The target is DNA-deoxyinosine glycosylase from Mycoplasmatota.

Target sequence: MERLTHGFPPLVRTHSTILILGSFPSVKSRESAFFYMHPQNKFWRILTDVYGDDFVGADIDAKTALLFKHGLALYDVVEACAIHGSGDASIRNVVPSDLEKIMAGTGIRKIVINGAKAWQLFQKYDAAYLAIAVPLPSTSPANAAMPYDTLLERWKQALSID

Starting binder sequence: SEFSKEELRIIYAALIKLKEFLRQQAKYIEKHAGDDEEGSELADALSQQGLNAKIAARDVLRAIQ

Every structure and binding change here is computed from predicted interfaces, and none is measured.

Suppose the binder carries K27E, D35S and A45E: is it predicted to be a poorer binder? K27 has no steady contact, D35 grazes the target's M1, H84 and R92, and A45 brushes its A142. Yes, far poorer. No reliable pose emerges, which such light contacts don't explain. The starting design remains the reference, our best so far.

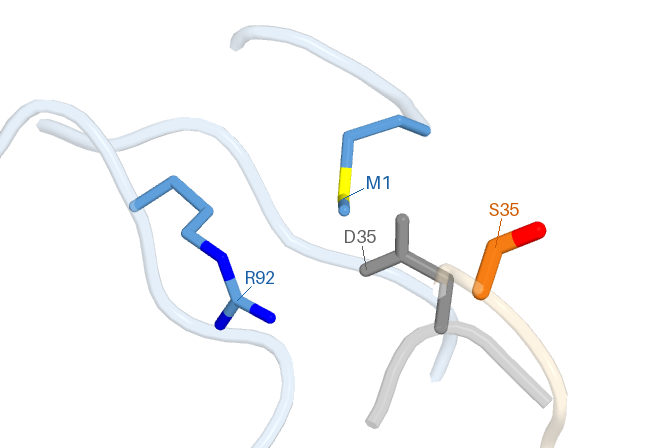
D35S overlaid on the reference pose near target M1 and R92, with the old side chain gray, the new one orange and target residues blue. In every panel, a dashed line is a polar contact in that particular model; the description keeps to bonds found in a majority of the models.

Is the target predicted to be bound less tightly after K27Q, S40L and A45L? K27 makes no lasting contact, S40 skims target residues G87 to S90, and A45 lies by target A142. Yes, much less tightly, with no dependable pose. The leucines may be too bulky where small residues sat.

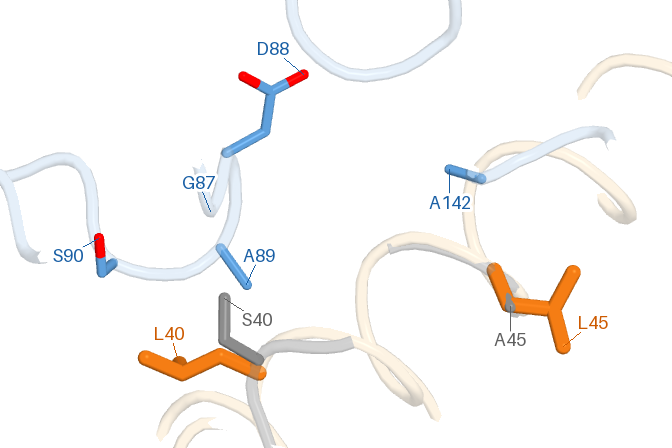
S40L and A45L on the reference pose, with target G87 to S90 and A142.

True or false: A45S, S47R and Q48R change predicted binding very little. A45 and S47 brush target A142 and A116, respectively, while Q48 hydrogen-bonds to the target's A116 backbone and packs against its P137, S138 and N143. False; binding deteriorates sharply, and the pose is uncertain. A long, positive arginine may not fit where Q48 nestled.

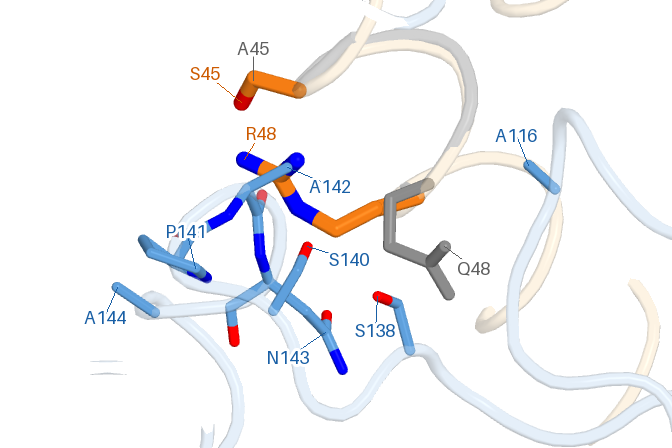
Q48R and A45S on the reference pose, with target A116, S138, A142 and N143.

Do R23L, A45L and I55V help, hurt or leave predicted binding alone? R23 has no steady partner, A45 grazes target A142, and I55 rests on target L136, P137 and R154. They hurt badly, leaving no convincing pose. Valine may underfill that patch, though A45L is also a repeat suspect.

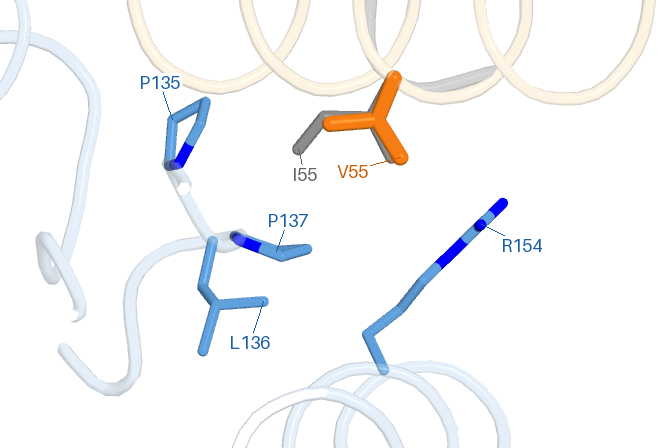
I55V on the reference pose, with target P135, L136, P137 and R154.

What's the predicted effect of R23E and D44F? R23 makes no regular contact, while D44 packs against target D88 and hydrogen-bonds to the backbone of target D88 and A89. Negative, and strongly so. The binder finds no trustworthy pose, plausibly because phenylalanine's side chain cannot make those hydrogen bonds.

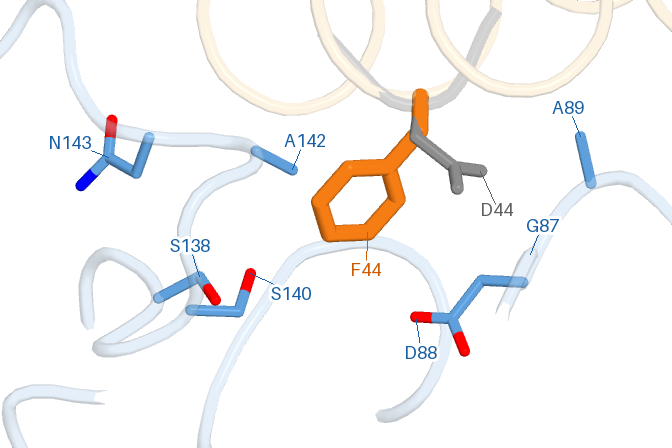
D44F on the reference pose, with target G87, D88, A89 and A142.

With R23W, G34D and I55E in place, would we expect a poorer binder? R23 has no steady contact, G34 skims target S90, and I55 covers target L136, P137 and R154. Yes, a much poorer one, with an unresolved pose. Charge may be unwelcome on that largely greasy patch, and losing glycine could strain the binder's loop.

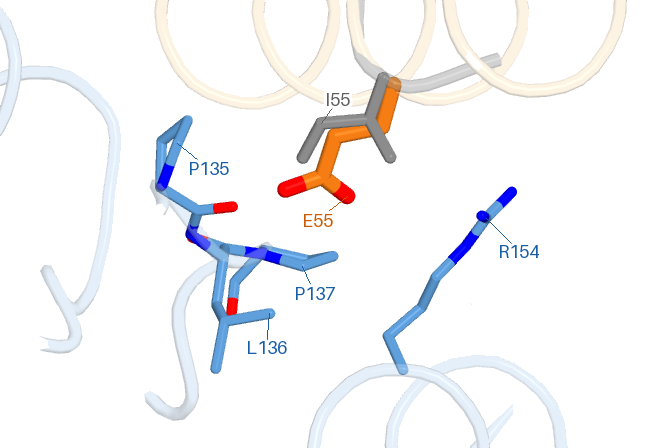
I55E on the reference pose, with target P135, L136, P137 and R154.

Will the modelled grip loosen after D36T, A45T and Q48E? D36 has no steady partner, A45 brushes target A142, and Q48 holds the target's A116 backbone amid its P137, S138 and N143. No, it tightens greatly, and this becomes the reference. E48 keeps the hydrogen bond and trades P137 for packing against target G115, A116 and A142, despite the like charge of target D88 nearby. The threonines add little contact, so E48's fit is a likely contributor, though it isn't tested alone.

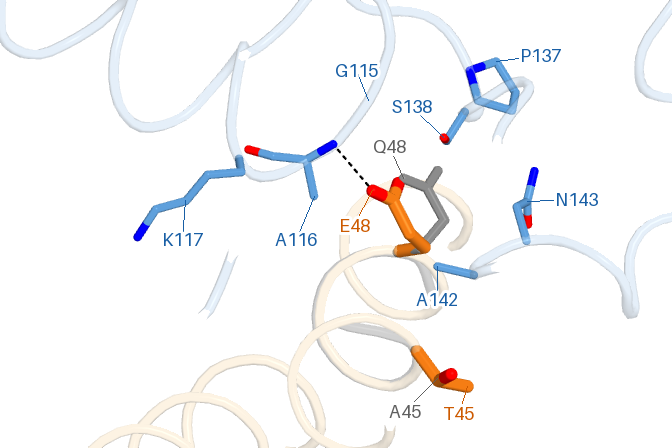
Q48E and A45T, with target G115, A116, S138, A142 and N143.

True or false: I10V, A13P and E37D make little difference to predicted binding. I10 and A13, in the binder's first helix, have no steady target contact, and E37 just reaches target H84. False; binding improves, and all three edits enter the reference. D37 and the binder's D35 backbone now hydrogen-bond to H84, although I55 slips off target R154. The shorter acid may draw this end of the binder into place, while the contacts say nothing about V10 or P13.

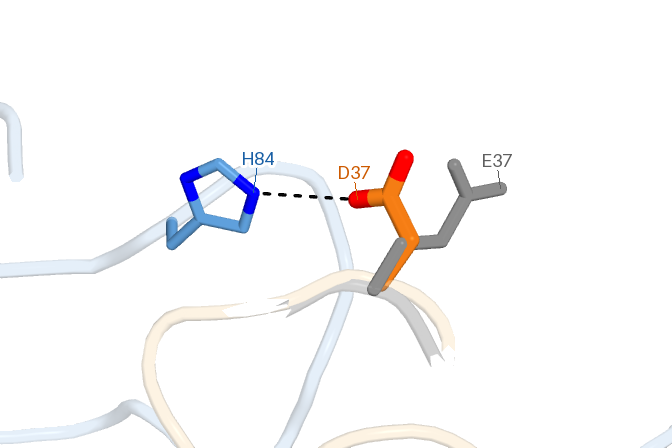
E37D beside target H84.

How do T36F, S47K and I55V rate in the prediction: helpful, harmful or neutral? T36 grazes target H84, S47 grazes target A116, and I55 sits on target L136 and P137. Very harmful, with no reliable pose. Valine at 55 and a long, positive residue at 47 have both appeared in earlier losses, but neither is isolated.

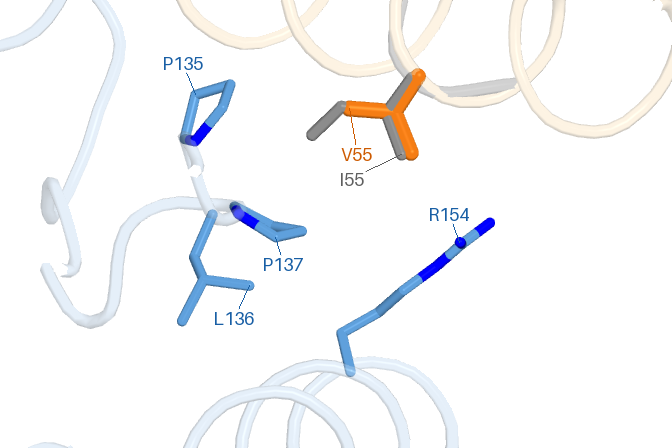
I55V on the reference pose, with target P135, L136, P137 and R154.

What's the expected effect of E30D and E48K? E30 lies against target A89, forms salt bridges with target R92 and K117, and bonds to R92 through its backbone. E48 is tucked among target G115, A116, S138, A142 and N143. Strongly negative, and the pose is in doubt. Lysine might seem a good partner for nearby target D88, but it cannot accept a backbone hydrogen bond as glutamate can.

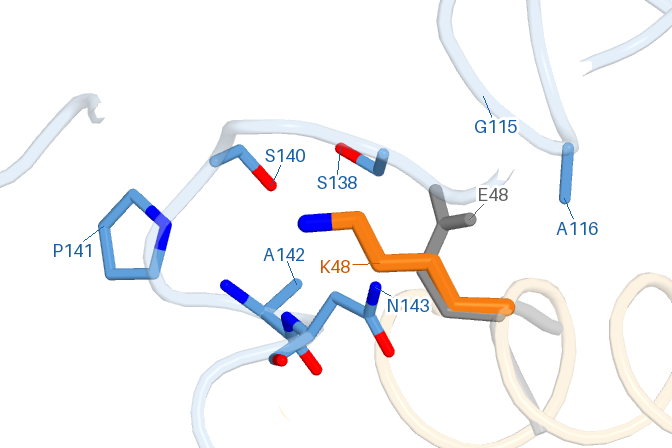
E48K on the reference pose, with target G115, A116, S138, A142 and N143.

Suppose we make D35T, D44E and K54R: does the predicted binding suffer? D35's backbone bonds to target H84, D44 holds the target's D88 and A89 backbone, and K54 skims target W119 and Q123. Yes, severely. R54 settles against W119, but the hydrogen bonds from 35 and 44 vanish, as do E30's salt bridge to target R92 and E48's packing against target N143. Glutamate keeps D44's charge but is probably too long for its bonds.

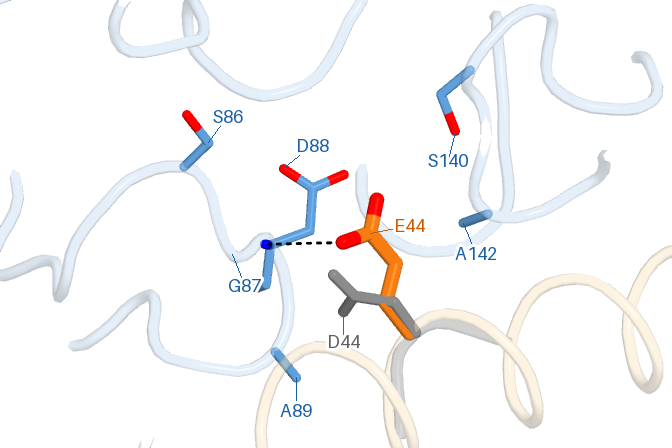
D44E, with target G87, D88, A89 and A142.

Should we expect the target to be held less tightly after E30R, A43Y and R58M? E30 pairs with target R92 and K117, while A43 and R58 brush target A89 and P135, respectively. No, about equally tightly, so the reference stays. R30 now faces like charges, M58 has no steady contact, and D37 and D44 lose their bonds to target H84 and A89. Y43, however, packs against target D88 and A89 and hydrogen-bonds to K117, perhaps offsetting those losses.

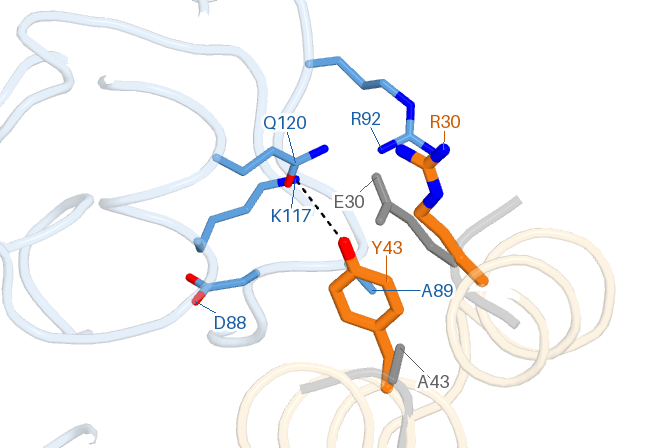
E30R and A43Y, with target D88, A89, R92 and K117.

True or false: E30Q, D44N and L51M leave computed binding nearly unchanged. E30 makes its salt bridges, D44 bonds to the target's D88 and A89 backbone, and L51 rests on target G115 and A116. False; binding falls steeply. Q30 loses the salt bridges, N44 keeps the backbone bonds, and M51 shifts toward target W119 and P135. Removing two negative charges may matter, though the previous round survived without E30.

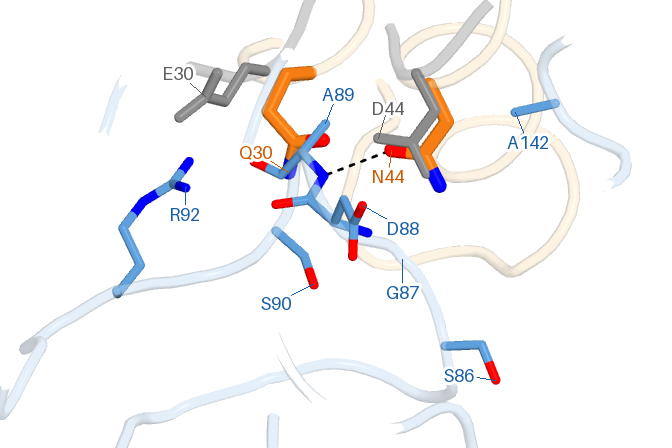
D44N and E30Q, with target G87 to S90 and R92.

Are T36Q, S40N and D44Y predicted to help, hurt or do neither? T36 grazes target H84, S40 grazes target G87 and A89, and D44 grips the target's D88 and A89 backbone. They hurt greatly, and no firm pose is found. Like phenylalanine, tyrosine is probably too large to stand in for aspartate.

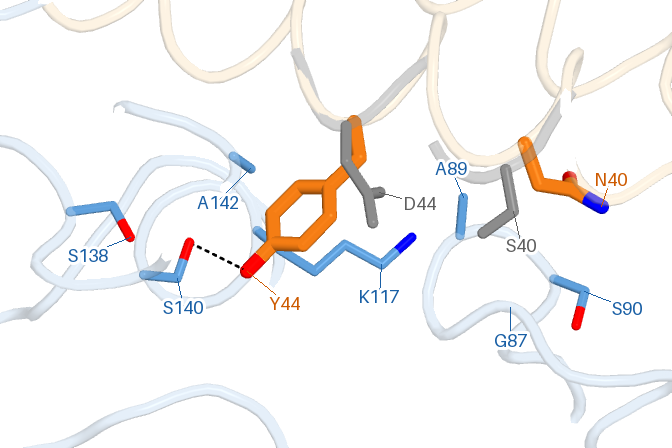
D44Y and S40N, with target G87, A89, S90 and A142.

How do D35E and E48K affect modelled binding? D35's backbone bonds to target H84, and E48 bonds to the target's A116 backbone. Negatively, by a wide margin, with no credible pose. E48K has now lost alongside different edits, strengthening the suspicion that a long, positive side chain doesn't suit this site.

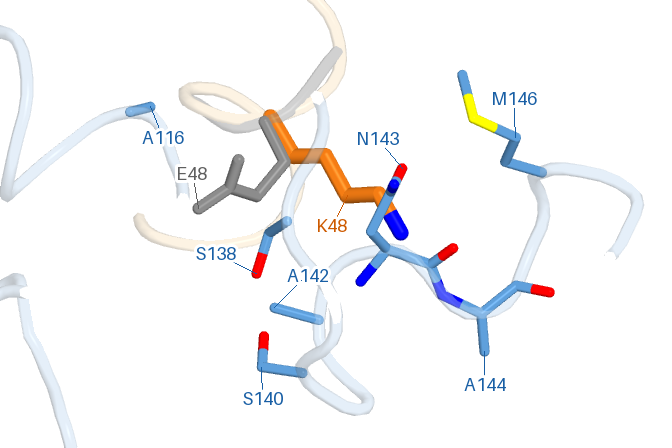
E48K on the reference pose, with target A116, S138, A142 and N143.

If E41F and I55L are present, is a poorer binder predicted? E41 has no steady contact, and I55 lies on target L136 and P137. No, a better one, and it becomes the reference. F41 packs against target P141 and A142, while L55 keeps only P137. T45 gains a hydrogen bond to A142's backbone, and E30's backbone bond to target R92 goes. The ring's new nonpolar contact is a plausible source of the gain, though the edits arrive together.

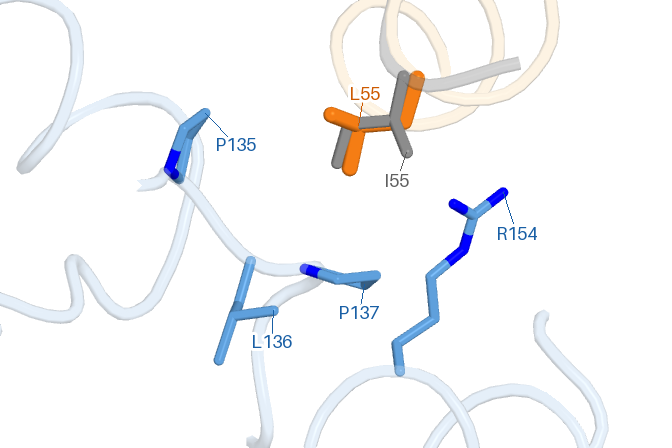
I55L, with target P135, L136, P137 and R154.

This design is the best overall, with a confidently modelled interface and far better predicted binding than the start. It carries I10V, A13P, D36T, E37D, E41F, A45T, Q48E and I55L.

Final binder sequence: SEFSKEELRVIYPALIKLKEFLRQQAKYIEKHAGDTDEGSFLADTLSEQGLNAKLAARDVLRAIQ

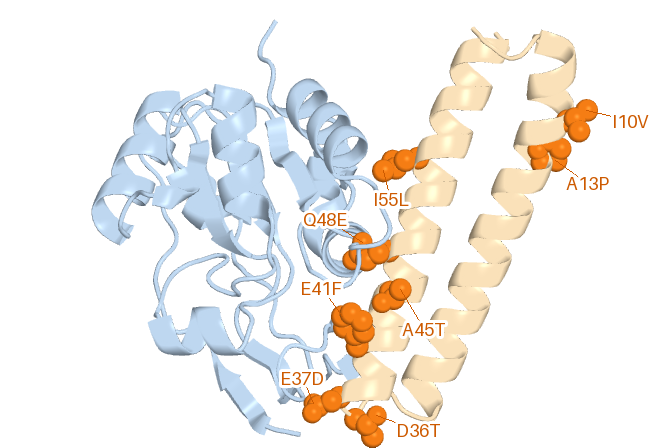
The final complex, with the target pale blue, the binder pale orange and the side chains that differ from the start as orange spheres.

So what does this target want? The predictions favor a second binder helix that hydrogen-bonds to exposed target backbone: aspartate at 44 for D88 and A89, threonine at 45 for A142, and glutamate at 48 for A116. They also favor nonpolar packing, with binder F41 on target P141 and A142, L51 on target G115 and A116, and leucine or isoleucine at 55 on target P137. Binder D37 bonds to target H84 and E30 pairs with target R92, although one variant holds level without either interaction. Binder N52 and D59, never edited, engage target N143 and R154, respectively.

The predictions disfavor replacing D44, even conservatively, as well as lysine or arginine at 47 or 48, leucine or glutamate at 45, and valine or glutamate at 55. Every round combines edits, so these are patterns across designs, with no single residue's effect established.